Mutating a nanobody against FlbT

Our target is the probable flagellum biosynthesis repressor protein FlbT from Rhodopseudomonas palustris.

Here is its sequence: MPLRVELKPFERIVIGQSVITNSDTRTTFLIDGDAPILREKDILTAETANTPVKRIYLCVQMMYLQNDIPAYQDLYLGFIKELIEAVPSFRETIEATSNHILSGNLYKALRELRPLIKREEELLSR

And here is the starting nanobody, numbered sequentially rather than by an antibody scheme: QVQLVETGGGLVQPGGSLRLSCTASGFFFFAAAMNWVRQAPGKGLEWLSGINGSGSSTYYADSVKGRFTISRDNAKNTLYLQMNSLQPDDTAVYFCAKNIPLLWNYFGLDALDIWGQGTQVTVSS

The predicted pose of the binder on its target:
């Protein structure tokens, strides 16, 4: 079943190894295939991932975009160990994320981490 | 502060070898595509080599292919350039450079964001 995508004017999306920037009008298209896909709002960069949870998200994002879990697995394990030691209440979500990675469902792993980023922002803003 | 610091330059005889290192800080190195660039005296910039975030894909300019090897150690935040069979025309200042954000798989001079200060390599008898 192809994926239906709608982009706002000037919205960016990553598809496979390419970044696509929409023009000045709303565009709708279908994507058929298994390339990784992330909208700009769901992307972190090496510069914007400035918290422990965002660092973990970025690591899983790179597994997904580069289709390479083994290259990032040891970094991931180190990062989650540090996080759980500092914030034990995040353990349940991290375990769910790790299970998604083990099953090869990297997009679900990223979606599991999105609420955790918000919980982390609340802790850091107090 | 994003920072790249090159080390390992120096004087070497023709036919010799040298390994350059570039230590990164201020950003998550594992998520950045990285490059080596050089500038010979009185010449323009020359892109030499690039490597993706994981290290699984490497790219080389024809002028150095077969002689230079790019690699990275993401646990140590360090980029490497192994240079073999050096010749006098390899004399240059060598820079490491980080790609513009989102350019994970595109390489060349037009992809570069942050540069190190460079390290001098001199090949002469």
């Amino acid at each position: 079943m192809p994926l239906r995508v709608e982009l706002k004017p000037f919205e960016r999306i990553v598809i496979g190894q390419s970044v696509i920037t929409n023009s000045d009008t709303r565009t709708t298209f279908l994507i058929d295939g298994d390339a990784p896909i992330l909208r700009e709002k769901d992307i972190l960069t090496a510069e914007t991932a400035n918290t422990p949870v965002k660092r973990i998200y970025l690591c899983v994002q790179m597994m997904y975009l580069q289709n390479d879990i083994p290259a990032y697995q040891d970094l991931y394990l180190g990062f989650i160990k540090e996080l759980i030691e500092a914030v034990p209440s995040f353990r349940e979500t991290i375990e769910a994320t790790s299970n998604h990675i083990l099953s090869g469902n990297l997009y679900k792993a990223l979606r599991e981490l999105r609420p955790l980023i918000k919980r982390e922002e609340e802790l850091l803003s107090r | 502060q994003v920072q790249l610091v090159e080390t390992g330059g120096g004087l070497v005889q023709p036919g010799g070898s040298l390994r350059l290192s570039c230590t990164a800080s201020g950003f998550f190195f594992f998520a950045a595509a990285m490059n080596w660039v050089r500038q010979a005296p009185g010449k323009g910039l020359e892109w030499l080599s690039g490597i993706n975030g994981s290290g699984s894909s490497t790219y080389y300019a024809d002028s150095v292919k077969g002689r230079f090897t790019i690699s990275r150690d993401n646990a140590k935040n360090t980029l490497y350039l192994q240079m073999n069979s050096l010749q006098p025309d390899d004399t240059a200042v060598y820079f490491c450079a980080k790609n513009i954000p989102l350019l994970w798989n595109y390489f060349g001079l037009d992809a570069l964001d942050i540069w190190g200060q460079g390290t001098q390599v001199t090949v002469s008898s």

Every structure and binding effect that follows is predicted by computation, not measured.

We begin with K98Y+P101T, and it seems from the prediction that this variant binds the target less strongly than the starting design, our first baseline. In the binder's CDR3 loop, Lys98 forms a salt bridge with target Glu47, and Pro101 rests against target Thr45. Tyrosine still hydrogen-bonds to Glu47 but has no charge to pair with it, and threonine finds no lasting partner. Either loss could matter, and the baseline stays.

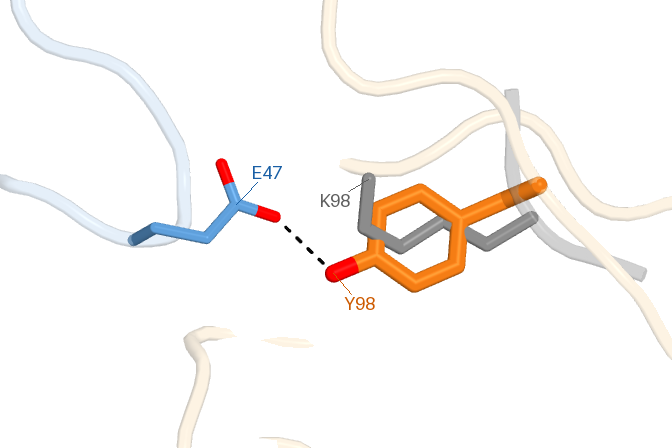
K98Y beside target Glu47, with the old side chain in gray, the new one in orange and the target in blue. These views use one predicted model apiece and draw its polar contacts as dashes; a bond that most other predictions lack is treated as absent in the text.

In round two, N52Q seems to enhance predicted affinity slightly. Glutamine offers the same amide as asparagine on a longer arm, but at this CDR2 position both only graze target Gln66, so the contacts don't explain the gain. We carry N52Q forward.

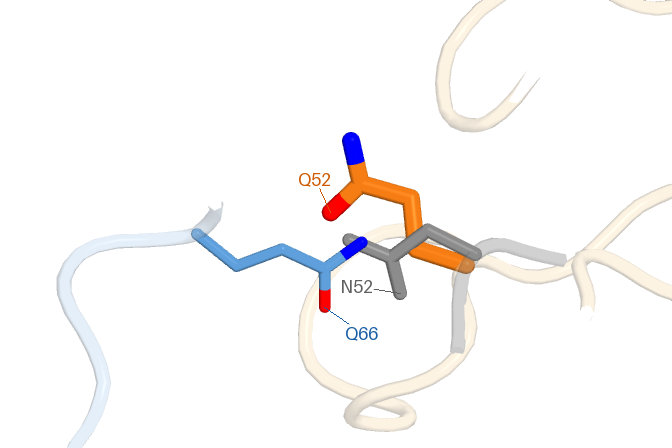
N52Q beside target Gln66.

In terms of modelled binding, F28Y+N105L presumably makes the binder far inferior to the baseline. In CDR1, Tyr28 keeps phenylalanine's contacts with target Ala46, Ala49, Arg55 and Leu58, and in CDR3, Leu105 still meets target Gln17. Elsewhere, binder Phe30 loses a backbone hydrogen bond to target Tyr72, and binder Trp104 leaves target Val14. The added hydroxyl may be awkward, or leucine may suit polar Gln17 poorly. We keep neither.

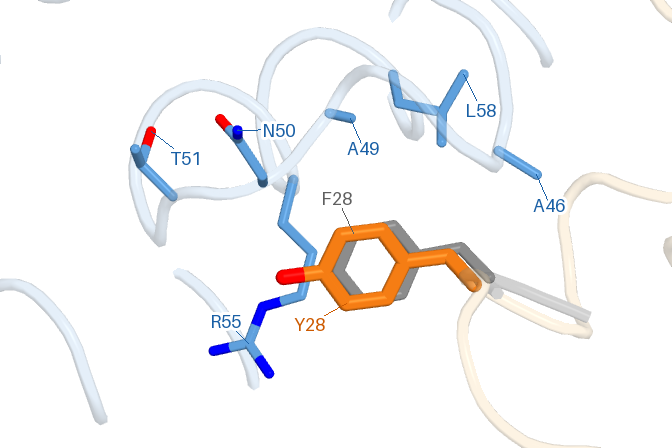
F28Y among target Ala46, Ala49, Arg55 and Leu58.

Introducing F28I+N105T into the binder raises its predicted affinity. Ile28 holds the backbone hydrogen bond to target Ala46 and stays against Arg55 and Leu58, while its packing shifts from Ala49 to Ala46. Thr105 adds a hydrogen bond to the backbone of target Gln17. A compact hydrophobic side chain and a small polar one may each help, though we can't divide the credit. Both join the baseline.

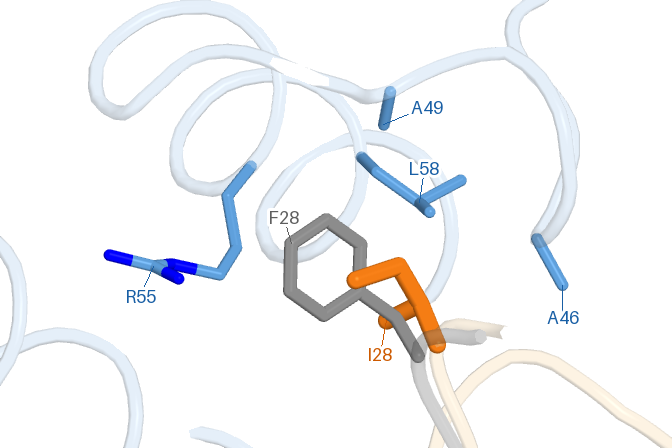
F28I among target Ala46, Ala49, Arg55 and Leu58.

In round five, the prediction is that the F30M variant probably binds less strongly than the baseline. Binder Phe30, in CDR1, sits in a largely hydrophobic pocket on the target's helices, lined by Arg55, Leu58, Cys59, Met62, Tyr72, Leu75 and Phe79. Methionine loses touch with Arg55, Met62 and Phe79, which suggests that a slim, flexible chain fills this space less well than a ring. Phe30 stays.

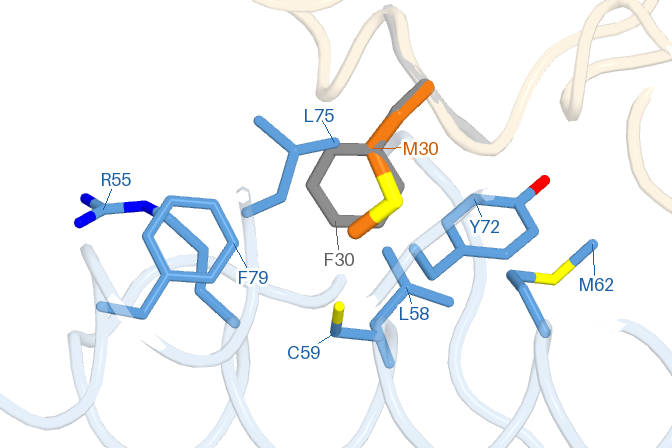
F30M with target residues including Arg55, Met62, Tyr72 and Phe79.

W104G seems to diminish computed affinity greatly. The binder's tryptophan, in CDR3, lies across target Val14, Met62 and Leu65. With glycine, no reliable bound structure emerges, so we have no new contacts to inspect. Because this mutation comes alone, we can infer that Trp104 matters, likely by covering that hydrophobic patch, although glycine may also loosen the loop. We keep tryptophan.

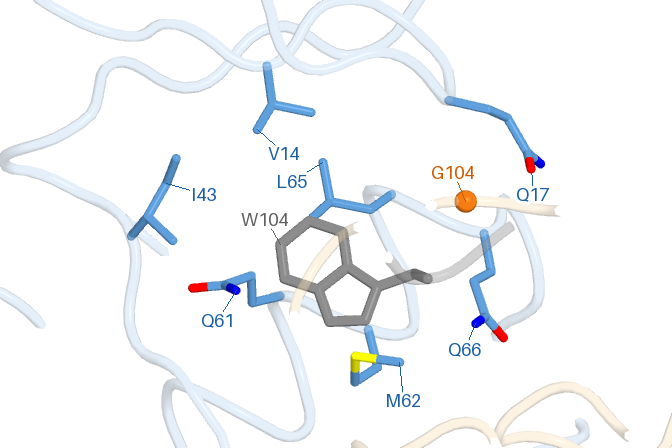
W104G with target residues including Val14, Met62 and Leu65.

For predicted binding, I28L+W104F makes the binder inferior to the baseline. Leu28 retains isoleucine's contacts and adds target Ala49. Phe104 still reaches target Met62 and Leu65 but exchanges Val14 for Ile43, while binder Leu102 moves from target Val19 to Glu40 and Ile43. The smaller ring may reseat CDR3 less favorably, though Leu28 could share the blame. Both are dropped.

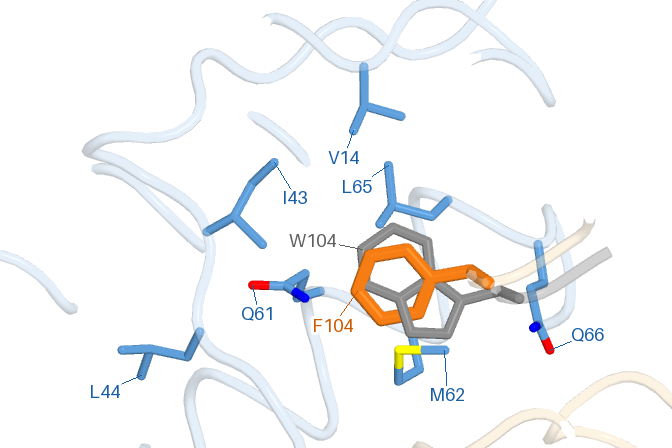
W104F with target residues including Val14, Ile43, Met62 and Leu65.

Introducing S54F+P101D in round eight sharply lowers expected affinity. Binder Ser54, in CDR2, hydrogen-bonds with target Gln66 and Tyr72, and Pro101 leans on target Thr45. The variant can't be placed on the target with confidence. Phenylalanine may be too bulky there, or aspartate may be repelled by target Glu47. The baseline holds.

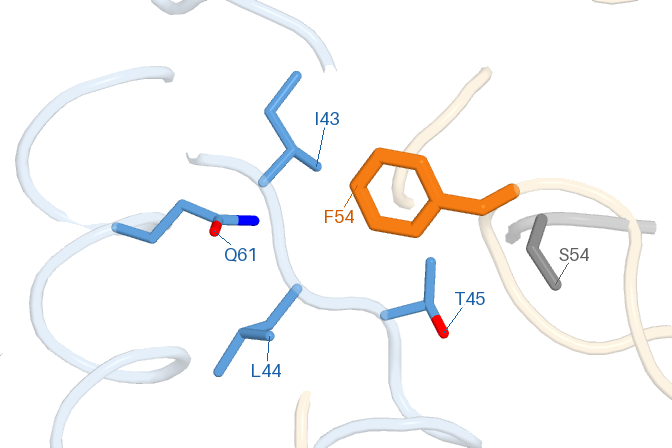
S54F, with the old binder laid onto the new pose, and target Ile43, Leu44, Thr45 and Gln61.

It seems that the A31V+P101E variant binds far less strongly than the baseline in the model. Binder Ala31, in CDR1, tucks against target Ala46, Leu58 and Met62, where branched valine may not fit. Glutamate replaces the proline beside target Thr45 with an acid, possibly unwelcome near Glu47. With no trustworthy structure for the variant, these remain guesses, and neither mutation is kept.

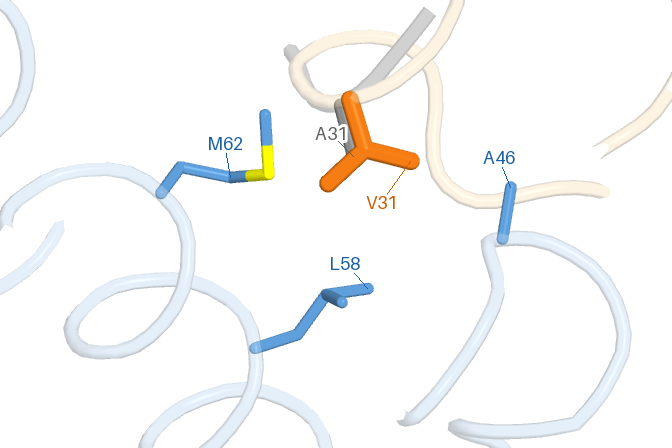
A31V beside target Ala46, Leu58 and Met62.

In round ten, Q52S+S54G seems to enhance predicted affinity. Binder position 52 goes from brushing target Gln17 and Gln66 to brushing only Gln66. Gly54 keeps the backbone hydrogen bond to target Tyr72, but gives up serine's packing there and its bonds to Gln66. Binder Phe30 also loses its backbone bond to Tyr72. These losses don't explain a gain; perhaps smaller residues let CDR2 settle with less strain. This is our new baseline.

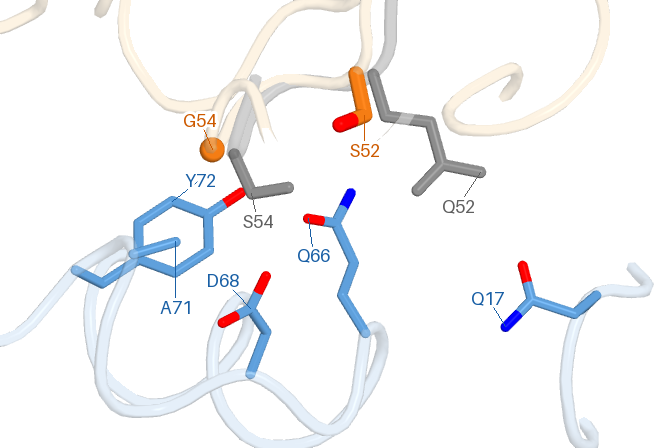
Q52S+S54G with target Gln17, Gln66, Asp68, Ala71 and Tyr72.

In terms of computed binding, P101N presumably leaves the binder inferior to the baseline. Asparagine preserves the contact with target Thr45 and even adds a hydrogen bond to Glu47, so the contacts alone don't account for the decline. Proline restricts the backbone, and its value may lie in holding CDR3 in shape. We keep Pro101.

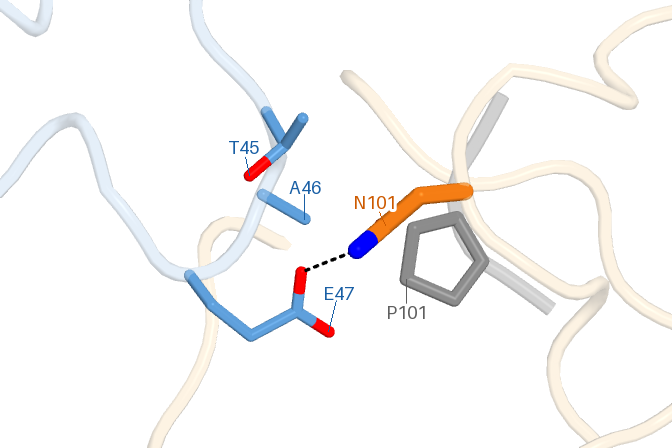
P101N beside target Thr45, Ala46 and Glu47.

Introducing F30L+A31V greatly lowers the binder's predicted affinity. In the baseline, Phe30 fills the helical pocket, and Ala31 shares target Leu58 and Met62 with it. The variant yields no dependable binding arrangement. Leucine may underfill the pocket while valine crowds its edge, but valine is never tested alone. The baseline is unchanged.

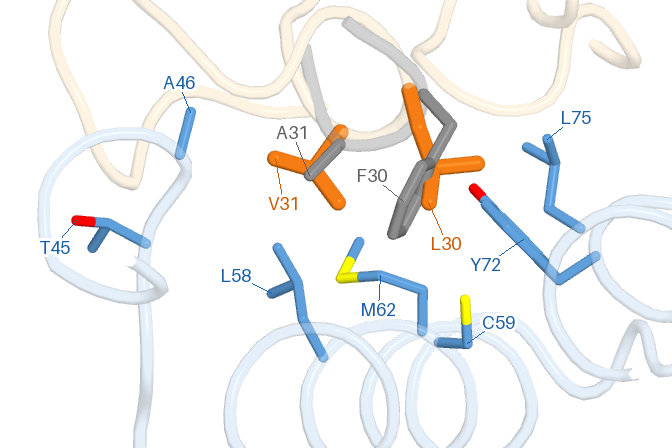
F30L+A31V with target residues including Ala46, Leu58, Met62 and Tyr72.

In round thirteen, the I28S+L102Q variant is predicted to bind far less strongly than the baseline. Ser28 gains a hydrogen bond to the backbone of target Ala49 but no longer reaches Arg55 or Leu58. In CDR3, Leu102 lies against Arg12 and Val19 on the target's strands, whereas glutamine makes no stable contact. Binder Trp104 also comes away from target Met62 and Leu65. Lost nonpolar packing in both loops is a plausible cause, and we discard the pair.

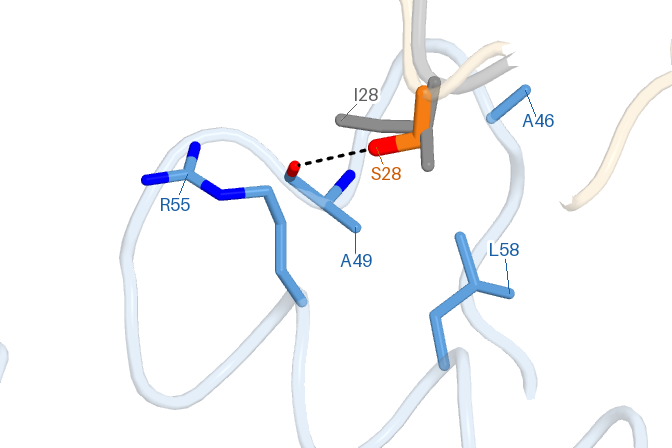
I28S among target Ala46, Ala49, Arg55 and Leu58.

I28T+L102F seems to leave modelled affinity about intact. Threonine, branched like isoleucine, maintains the packing against target Ala46, Arg55 and Leu58 and adds hydrogen bonds to the backbones of Ala46 and Ala49. Phe102 keeps target Arg12 and Val19 and extends to Ile43 and Thr45. Both mutations may be neutral, or one may offset the other. With no clear gain, the baseline stands.

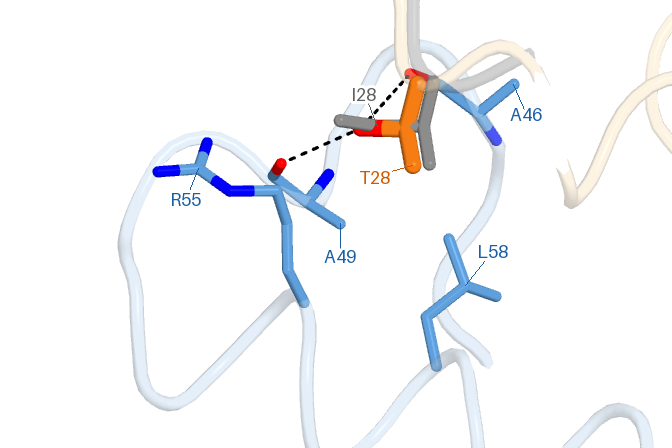
I28T among target Ala46, Ala49, Arg55 and Leu58.

As for predicted binding, I28T+G54S presumably makes the binder inferior to the baseline. Thr28 makes the contacts we just described, and Ser54 regains packing against target Tyr72. However, binder Ser56 loses its hydrogen bond to target Asp68, and binder Phe30 and Ala31 part from target Arg55 and Met62, respectively. Together with round ten, this suggests a preference for glycine at 54, without isolating it. Neither mutation goes forward.

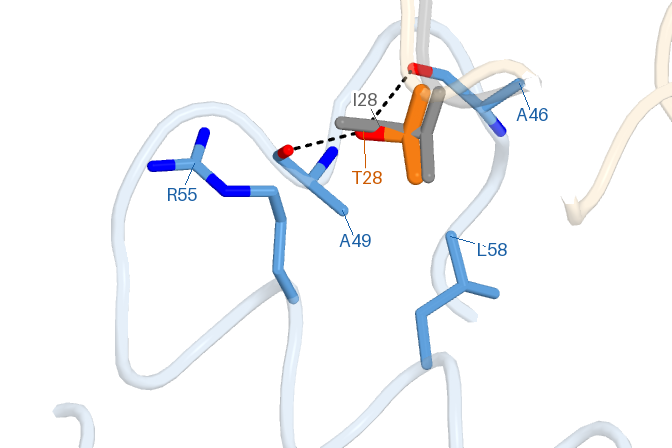
I28T with target Ala46, Ala49, Arg55 and Leu58.

Introducing F30I+L102Y lowers computed affinity by a wide margin. Of the pocket residues that Phe30 touches, Ile30 reaches only target Tyr72 and Leu75, and binder Ala31 loses target Met62. Tyr102 leaves target Arg12 and Val19 for Ile43 and Thr45. The poorly filled pocket is a likely cause, though the shift at 102 may add to it. We stay with the baseline.

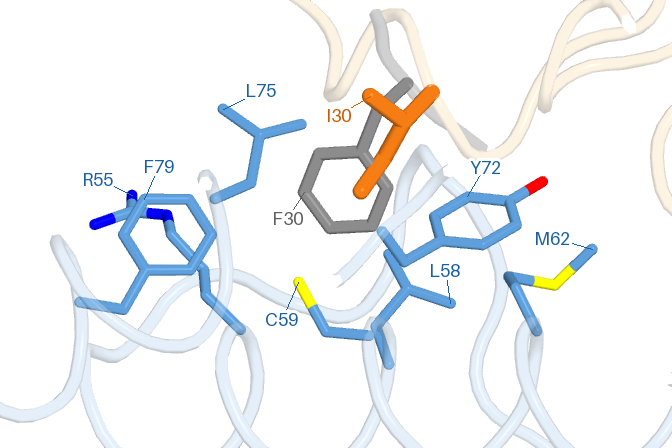
F30I with target residues including Leu58, Met62, Tyr72 and Leu75.

In round seventeen, it seems from the model that the S56R variant binds about as strongly as the baseline. In CDR2, serine's hydrogen bond to target Asp68 becomes a salt bridge, with added packing against Asp68 and Ala71, while binder Phe30 loses target Arg55. The cost of ordering a long, charged side chain and stripping its water may cancel the benefit. Ser56 remains.

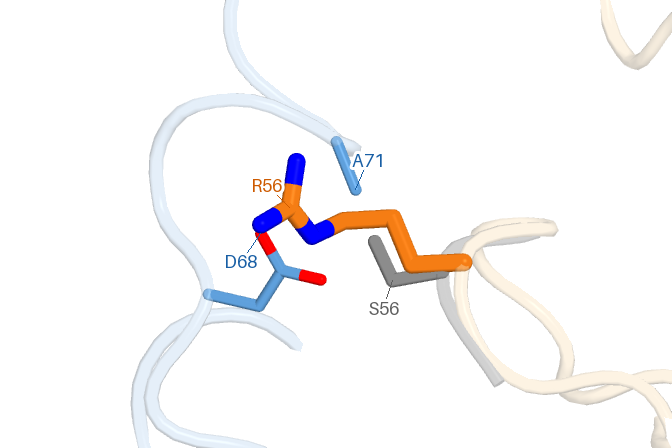
S56R beside target Asp68 and Ala71.

F30Y+W104S seems to diminish predicted affinity severely. Tyr30 stays in the pocket and hydrogen-bonds to the backbone of target Arg55, but loses the packing against Arg55 and Met62. Ser104 bonds to target Gln17 and abandons tryptophan's patch on Met62 and Leu65. That echoes the removal of the ring in round six, although the tyrosine may contribute. Both are set aside.

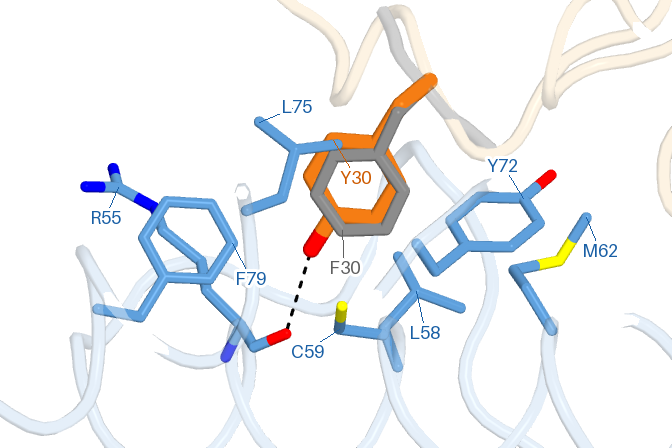
F30Y with target residues including Arg55, Met62, Tyr72 and Phe79.

In terms of expected binding, I28L+F30Y presumably makes the binder inferior to the baseline. Leu28 again adds target Ala49 to isoleucine's contacts, and Tyr30 again gains hydrogen bonds while losing packing against target Arg55 and Met62. Burying a hydroxyl may cost more than its bond repays, but Leu28 has been in a losing pair before, so we can't separate them. The baseline stays.

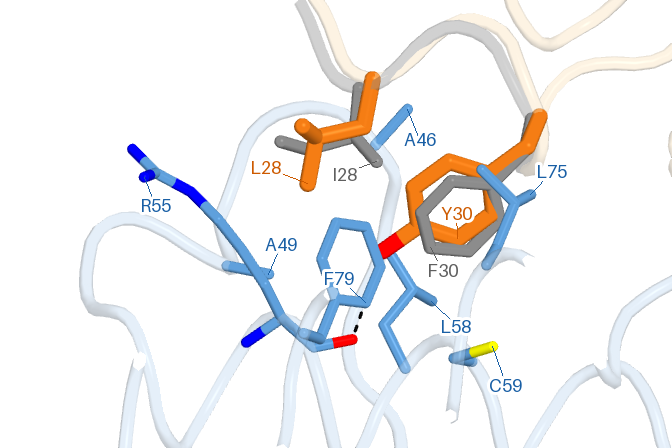
I28L+F30Y with target residues including Ala46, Ala49, Arg55, Leu58 and Phe79.

The best design overall is therefore the one from round ten, which carries F28I+N52S+S54G+N105T relative to the start. It is predicted to bind far better than the starting nanobody, with a confidently modelled interface.

Here is its sequence: QVQLVETGGGLVQPGGSLRLSCTASGFIFFAAAMNWVRQAPGKGLEWLSGISGGGSSTYYADSVKGRFTISRDNAKNTLYLQMNSLQPDDTAVYFCAKNIPLLWTYFGLDALDIWGQGTQVTVSS

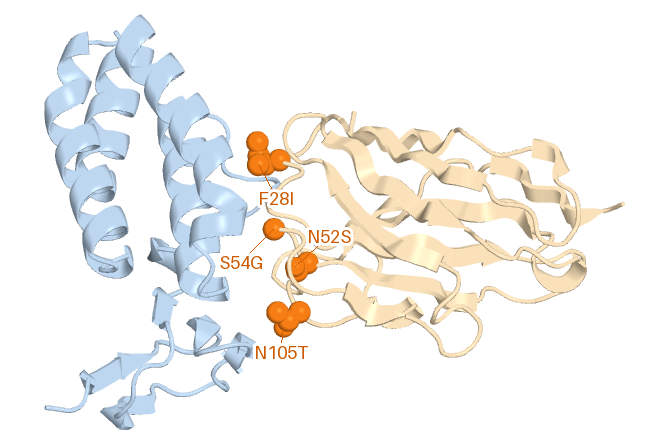
The whole final complex, with the target in pale blue, the binder in pale orange and the side chains that differ from the start as orange spheres.

So what does FlbT want from a binder? Above all, the predictions favor aromatic anchors: Phe30 in the pocket around target Leu58, Met62, Tyr72 and Phe79, and Trp104 over target Met62 and Leu65. Around them, they favor a branched residue such as isoleucine at binder position 28, a small alanine at 31, and leucine or perhaps phenylalanine at 102, against target Arg12 and Val19. They also favor keeping the binder's rigid Pro101 by target Thr45, and its positive Lys98 opposite target Glu47. The clearest gains come from smaller side chains introduced in pairs, Ile28 with Thr105 and Ser52 with Gly54.

The predictions argue against replacing either anchor or the proline. On the less certain evidence of paired mutations, they also discourage valine at 31, bulk at 54, an acid at 101, and polar replacements that give up the packing at 28 and 102. An extra hydrogen bond or salt bridge is no guarantee of better predicted affinity here, and the favored designs are those that keep the target's hydrophobic surfaces covered.